# Designing a nanobody against a ribosomal eL8/eL30/eS12/Gadd45 domain protein

The target is a ribosomal protein eL8/eL30/eS12/Gadd45 domain-containing protein.

Target sequence: MAPKKNKRTADSINSRLALVMKSGKVTLGYKSTLKSLRTGKAKLVIIAGNTPPLRKSELEYYAMLSKTSVHHFSGNNIELGTACGKLFRCSTMAIIDAGDSDILTTSTE

Starting nanobody, numbered sequentially: EVQLLESGGGLVQAGDSLRLSCAASGRTSSIEAMGWFRQAPGKEREFVAAIIGSSGSTYYADSVKGRFTISRDNAKNTVYLQMNSLKPEDTAIYYCAALLSRDGDSDDDSPADIYWGQGTQVTVSS

Computed backbone of the complex, before any changes:
Amino acid sequence: MAPKKNKRTADSINSRLALVMKSGKVTLGYKSTLKSLRTGKAKLVIIAGNTPPLRKSELEYYAMLSKTSVHHFSGNNIELGTACGKLFRCSTMAIIDAGDSDILTTSTE
Amino acid sequence: EVQLLESGGGLVQAGDSLRLSCAASGRTSSIEAMGWFRQAPGKEREFVAAIIGSSGSTYYADSVKGRFTISRDNAKNTVYLQMNSLKPEDTAIYYCAALLSRDGDSDDDSPADIYWGQGTQVTVSS
Repeated sequence: MAPKKNKRTADSINSRLALVMKSGKVTLGYKSTLKSLRTGKAKLVIIAGNTPPLRKSELEYYAMLSKTSVHHFSGNNIELGTACGKLFRCSTMAIIDAGDSDILTTSTE
Repeated sequence: EVQLLESGGGLVQAGDSLRLSCAASGRTSSIEAMGWFRQAPGKEREFVAAIIGSSGSTYYADSVKGRFTISRDNAKNTVYLQMNSLKPEDTAIYYCAALLSRDGDSDDDSPADIYWGQGTQVTVSS
């Protein structure tokens, strides 16, 4: 019997993000994220669900060129910023160093 | 403009519960998220909890998960922080914060338009 999928996976990513914020290194924001992709520092890019389509496509393109994984966050830019422990809007971020988090090793999606 | 008024702080014993309130007034229809931060003497202000207006999603700092609950009363434009199992290290000034909507919010990575309350003192003695 397979149970219906629910939103508990959002808690999993949020917990991993919180740990990266404490023990790792990230860059927050569109411009910083692009720089991290161009310089090869980004290990994972996270894009908020309400990111404008053209910007989303641009980020996906650069991530593809640098062979960097992309995670499409289920919440909007306010929810992503809040998941990072900051009450502000964050449309895009990159994980530079996961620290103690398994965010890079648990999912390629 | 939005004004935030915190209340409910006080002196309690370790293990006690306390409920903070934050009443918003003014242009409250523009509020996208509300939350609580706290600042202990000599320390940086730290995130405690937040609730997102559109989804009702809640977020908590690890240090308070399982003990604190944020909730909202939309009819009163009021957000609550229920604090259970209080510890001396929870002693701080608790600030309410609100994030307001603005043009281009889907493109912006800025903390602009955060409004803060005056704070309410919570003291937990052992």

All structures and binding effects here are computed predictions, not measurements.

## Ala33Arg/Ile52Leu/Ser54Arg

The binder's Ala33 (CDR1) grazes target Ile78 and Leu87. In CDR2, Ile52 rests against target Glu79, and Ser54 has no lasting contact. Would these mutations tighten or loosen the grip?

Result: Loosen it, by prediction. No reliable pose emerges. Arg33 may be too large and charged for its hydrophobic neighbors, though no mutation is tested alone.

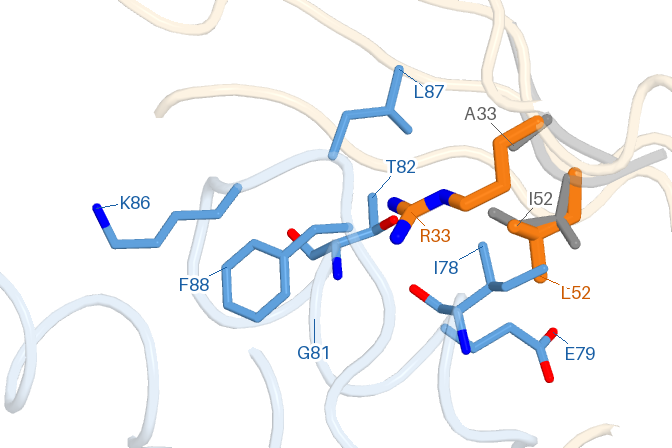
Ala33Arg/Ile52Leu on the earlier pose near target Ile78, Glu79 and Leu87, with old side chains gray, new ones orange and target residues blue. Only one of the repeated predictions is pictured each time, with dashes for its possible hydrogen bonds; the text follows the consensus of the predictions, so the two can differ.

## Tyr59Phe/Asp108Trp

Tyr59 (CDR2) lies against target Glu79, Thr82 and Ala83, while Asp108 (CDR3) skims the target around Ser91. Does this pair weaken or strengthen binding?

Result: Neither; predicted binding is steady. Phe59 keeps the same partners, suggesting the ring matters more than the hydroxyl. Trp108 reaches target Asn50, Pro52 and Ser91 without net benefit.

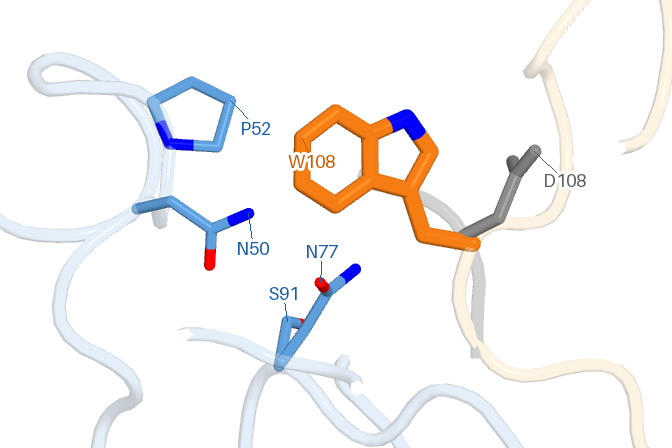
Asp108Trp with target Asn50, Pro52 and Ser91.

## Glu32Asp/Ser106Tyr/Ile114Thr

Glu32 (CDR1) leans on target Ile78. In CDR3, Ser106 brushes target Asn50 and Asn77, and Ile114 meets target Leu87. Does this mutant leave affinity intact?

Result: No, predicted affinity rises greatly, and this becomes the current lead. Asp32 adds a salt bridge to target Arg89, and Tyr106 settles against target Pro52. Thr114 still meets Leu87 and now hydrogen-bonds to its backbone. Binder Asp109 also gains a backbone hydrogen bond with Arg89. Any of the mutations could contribute.

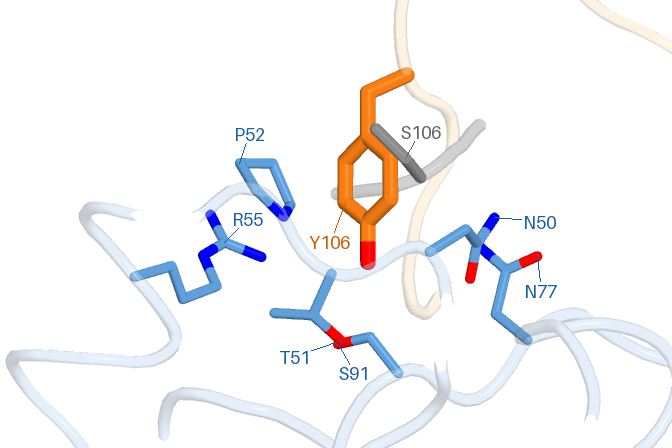
Ser106Tyr with target Asn50, Pro52, Arg55 and Asn77.

## Leu99Glu/Tyr106Ser/Asp108Ser

In CDR3, Leu99 nestles among target Ile78, Leu87, Phe88 and Arg89. Tyr106 covers target Pro52, and Asp108 now hydrogen-bonds to target Ser91. Will these mutations let the binder engage more strongly?

Result: No, far less strongly in the model. No dependable complex forms. Burying a charge at 99 is probably costly, but the ring at 106 and carboxylate at 108 disappear too.

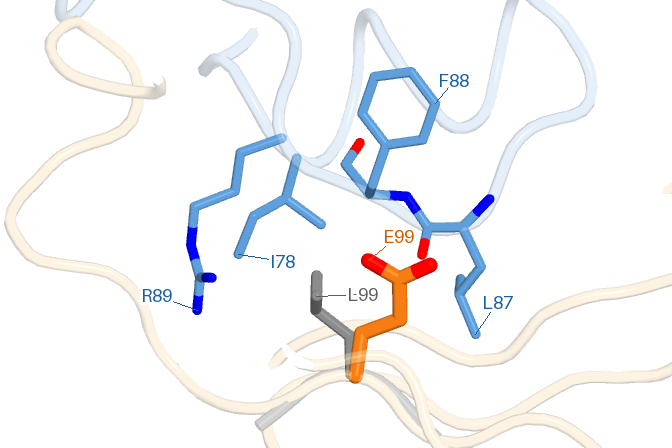
Leu99Glu on the earlier pose, among target Ile78, Leu87, Phe88 and Arg89.

## Leu99Phe

Here only Leu99 changes, in that same largely hydrophobic site. Would an aromatic ring tighten or loosen the grip?

Result: Loosen it greatly, the prediction says. The pose is again uncertain. Since phenylalanine is also hydrophobic, the site probably demands leucine's size and shape.

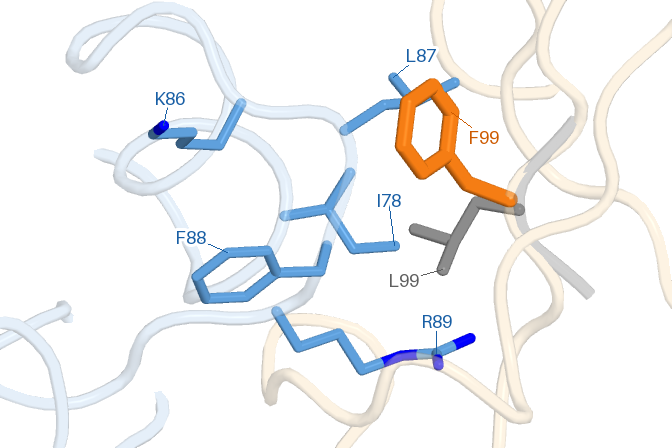
Leu99Phe on the earlier pose, among target Ile78, Leu87, Phe88 and Arg89.

## Met34Thr

Met34 (CDR1) makes only glancing contact with target Leu87. Does threonine weaken or strengthen binding?

Result: It strengthens predicted binding, and the mutant becomes the current lead. Thr34 is equally peripheral, but CDR3's contacts change. Binder Asp105 and Tyr106 gain backbone hydrogen bonds to target Asn77, and Asp107 pairs with target Arg55. Some contacts lapse, including binder Asp113's salt bridge to target Arg89. The benefit seems indirect, perhaps through how CDR3 sits.

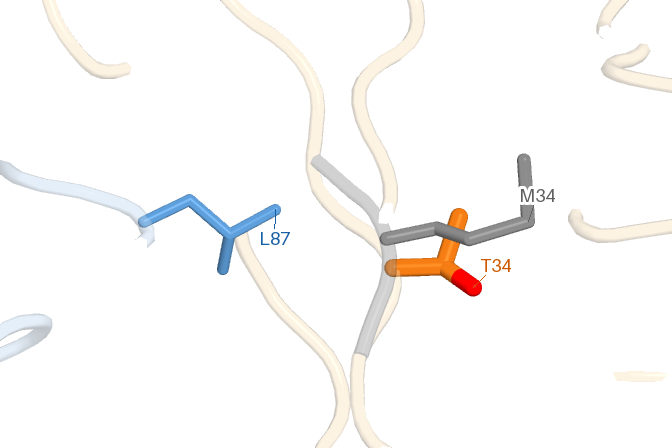
Met34Thr with target Leu87.

## Thr114Met

Thr114 touches target Leu87 and hydrogen-bonds to its backbone. Does methionine leave affinity intact?

Result: No, computed affinity drops steeply. Met114 still touches Leu87, but the hydrogen bond is gone, and framework Phe37 loses target Lys86. A small hydroxyl-bearing side chain apparently suits this exposed backbone better than hydrophobic bulk.

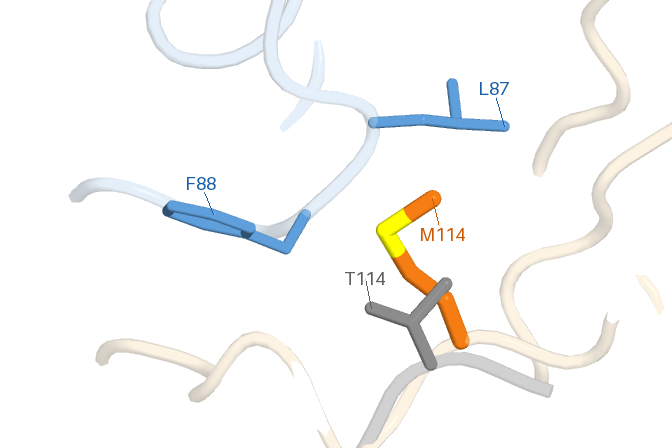
Thr114Met with target Leu87 and Phe88.

## Ser101Gln

Ser101 (CDR3) just grazes target Arg89. Will glutamine let the binder engage more strongly?

Result: No, about as strongly, by prediction. Gln101 remains marginal, which may be why its extra length matters little. The current lead stays.

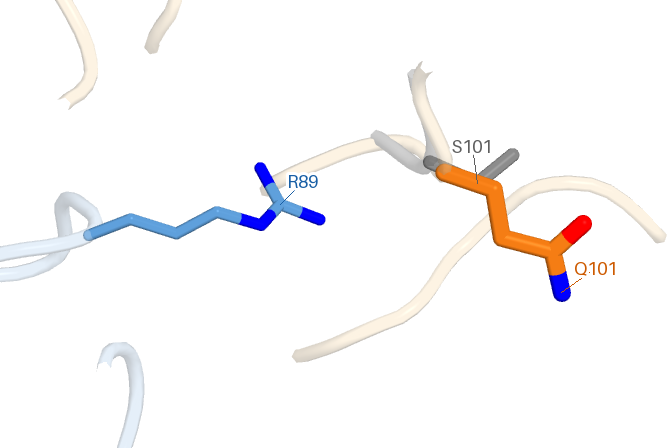
Ser101Gln with target Arg89.

## Ile52Tyr/Gly104Asp

Ile52 now rests on target Ile78, while Gly104 (CDR3) has no lasting partner. Would this pair tighten or loosen the grip?

Result: Tighten it, in the model, giving a new current lead. Tyr52 spans target Ile78 and Glu79 and hydrogen-bonds to Thr82. Binder Tyr59 trades target Glu79 for Asn14. Asp104 finds no partner, so the ring's broader cover of the target helix is the likelier cause, though it is not isolated.

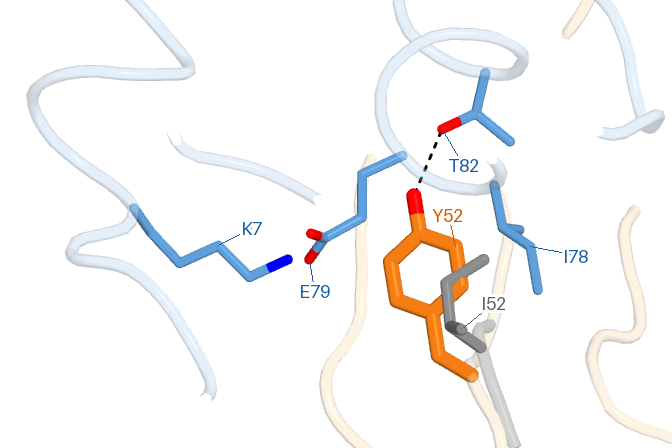
Ile52Tyr with target Ile78, Glu79 and Thr82.

## Ser101Tyr/Arg102Gly/Ser110Asp

In CDR3, Ser101 brushes target Arg89, Arg102 presses against it, and Ser110 skims target Phe88. Does this mutant weaken or strengthen binding?

Result: It sharply weakens predicted binding. Gly102 hardly reaches Arg89, Tyr101 and Asp110 have no stable partners, and binder Tyr52 and Tyr59 lose some helix contacts. Removing the long side chain at 102 may unsettle the loop.

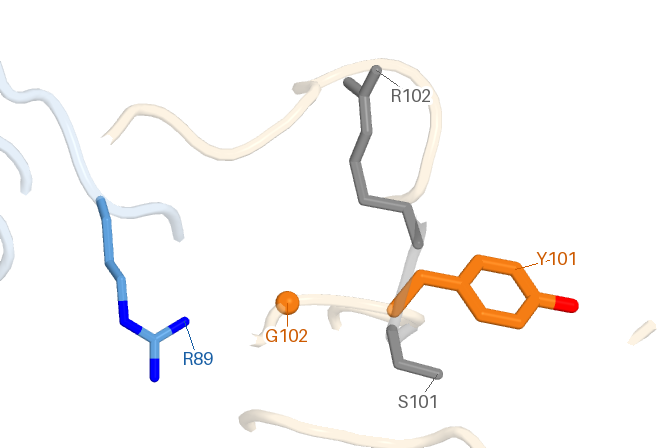
Arg102Gly/Ser101Tyr near target Arg89, with the old binder laid onto the new pose.

## Ser57Asp/Arg102Gln

Ser57 (CDR2) has no regular partner, while Arg102 lies along target Arg89. Do these mutations leave affinity intact?

Result: No, modelled affinity falls a long way. Neither new residue holds the target, and binder Asp105 loses its bond to target Asn77. Suspicion again falls on losing Arg102, which might steady the acidic CDR3, but Asp57 could also contribute.

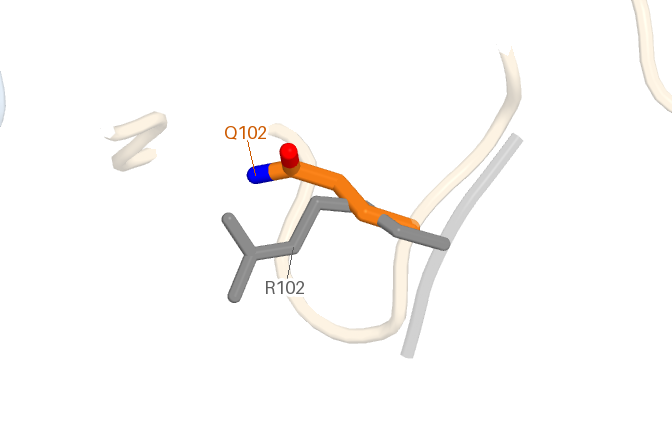
Arg102Gln, with the old binder laid onto the new pose and no target residue close enough to draw.

## Tyr52Phe/Ser55Gly/Ser110Asp

Tyr52 covers target Ile78 and Glu79 and hydrogen-bonds to Thr82. Ser55 (CDR2) has no lasting contact, and Ser110 grazes target Phe88. Will this mutant engage more strongly?

Result: No, predicted binding is about the same, so the current lead stays. Phe52 touches the same helix residues without the hydrogen bond, suggesting the ring does most of the work. Gly55 and Asp110 stay clear of the target and appear tolerated.

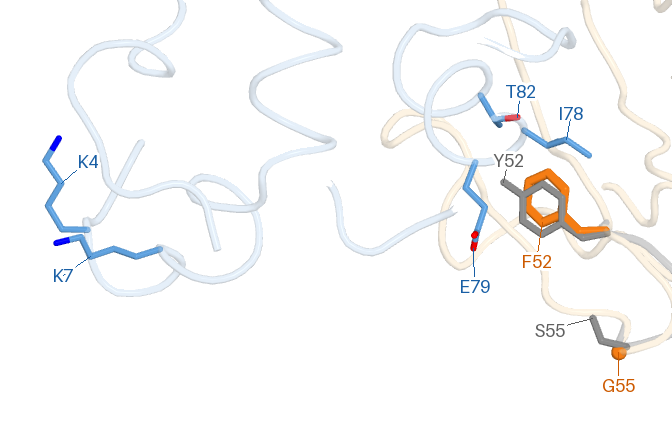
Tyr52Phe/Ser55Gly with target Ile78, Glu79 and Thr82.

## Gly35Val/Tyr106Gln

Gly35 (CDR1) sits at the edge of target Leu87. Tyr106 lies against target Pro52 and Arg55, with a backbone hydrogen bond to Asn77. Would these mutations tighten or loosen the grip?

Result: Loosen it severely, by prediction. No trustworthy pose remains. Valine may crowd a tight spot, or glutamine may poorly replace a flat ring against proline.

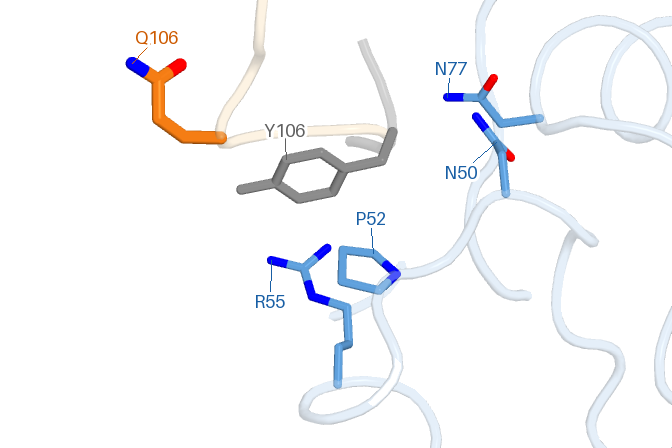
Tyr106Gln on the earlier pose, near target Pro52, Arg55 and Asn77.

## Asp107Ser/Asp108Asn/Ser110Trp

Asp107 forms a salt bridge with target Arg55. Asp108 touches target Gly29 and hydrogen-bonds to Ser91 and the Tyr30 backbone, while Ser110 brushes target Phe88. Does this mutant weaken or strengthen binding?

Result: It weakens computed binding greatly. Ser107 and Asn108 keep only faint contacts, Trp110 finds no partner, and the loop's bonds to target Asn77 vanish. The carboxylates probably anchor this stretch. Asp108 seemed replaceable in the starting design, but that was before these hydrogen bonds formed.

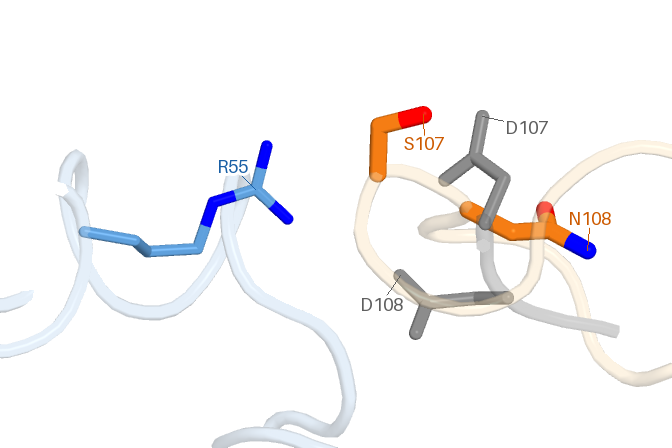
Asp108Asn/Asp107Ser near target Arg55, with the old binder laid onto the new pose.

## Thr34Met/Leu100Glu/Tyr106Ser

Thr34 skims target Leu87, the backbone of Leu100 (CDR3) hydrogen-bonds to target Arg89, and Tyr106 contacts target Pro52, Arg55 and Asn77. Does this mutant leave affinity intact?

Result: No, predicted affinity plunges. The pose shifts, Glu100 and Ser106 lose hold of the target, and Met34 stays peripheral. Reversing Met34Thr probably hurts, though the other mutations may share the blame.

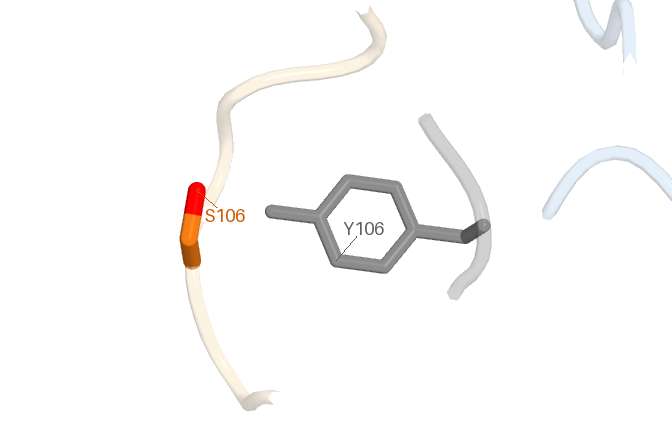
Tyr106Ser, with the old binder laid onto the new pose and no target residue close enough to draw.

## Tyr59Gln/Arg102Tyr/Asp109Met

Tyr59 meets target Asn14, Thr82 and Ala83, and Arg102 flanks target Arg89. Asp109 (CDR3) touches target Phe88 and holds Arg89 through a salt bridge and hydrogen bonds. Will these mutations let the binder engage more strongly?

Result: No, far less strongly, by prediction. No credible pose is found. Methionine cannot replace the charge pairing with Arg89, a plausible cause alongside the other two losses.

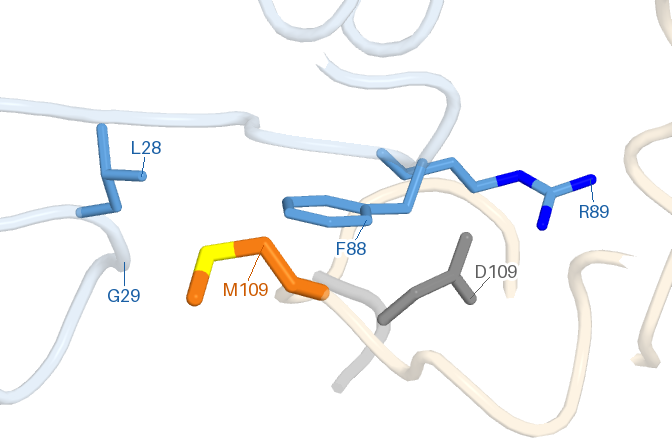
Asp109Met with target Gly29, Phe88 and Arg89.

## What the target wants from a binder

The best design carries Glu32Asp/Met34Thr/Ile52Tyr/Gly104Asp/Ser106Tyr/Ile114Thr. It is predicted to bind far better than the starting nanobody, with a confidently modelled interface.

Final sequence: EVQLLESGGGLVQAGDSLRLSCAASGRTSSIDATGWFRQAPGKEREFVAAIYGSSGSTYYADSVKGRFTISRDNAKNTVYLQMNSLKPEDTAIYYCAALLSRDDDYDDDSPADTYWGQGTQVTVSS

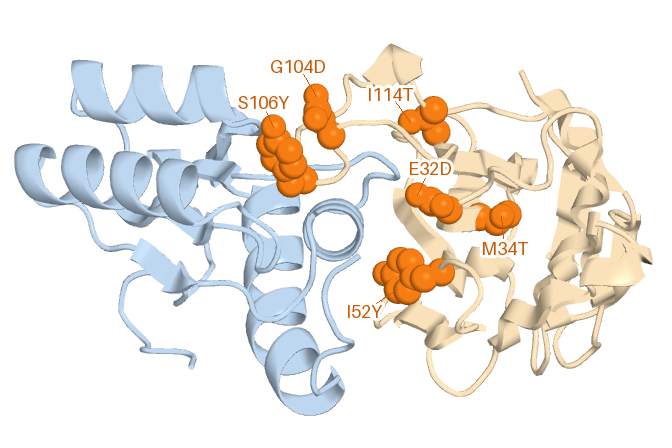
The final complex, with the target pale blue, the binder pale orange and side chains that differ from the start as orange spheres.

The predictions favor a close hydrophobic fit around target Ile78, Leu87 and Phe88, supplied by binder Leu99, with framework Phe37 and Phe47 alongside. They favor aromatic rings at binder positions 52 and 59 against the target's Ile78 to Ala83 helix, and tyrosine at 106 against target Pro52.

Around that core, they favor acidic binder residues: Asp32 and Asp109 for target Arg89, Asp107 for Arg55, and Asp108 for Ser91 and the Tyr30 backbone. Binder Thr114 bonds to the target's Leu87 backbone, Thr34 seems to help indirectly, and Arg102 appears worth keeping.

The clearest things to avoid are phenylalanine at binder position 99 and methionine at 114. On evidence from combined mutations only, the predictions also disfavor charge at 99, bulk at 33 or 35, and stripping CDR3 of Tyr106, Arg102 or its anchoring aspartates.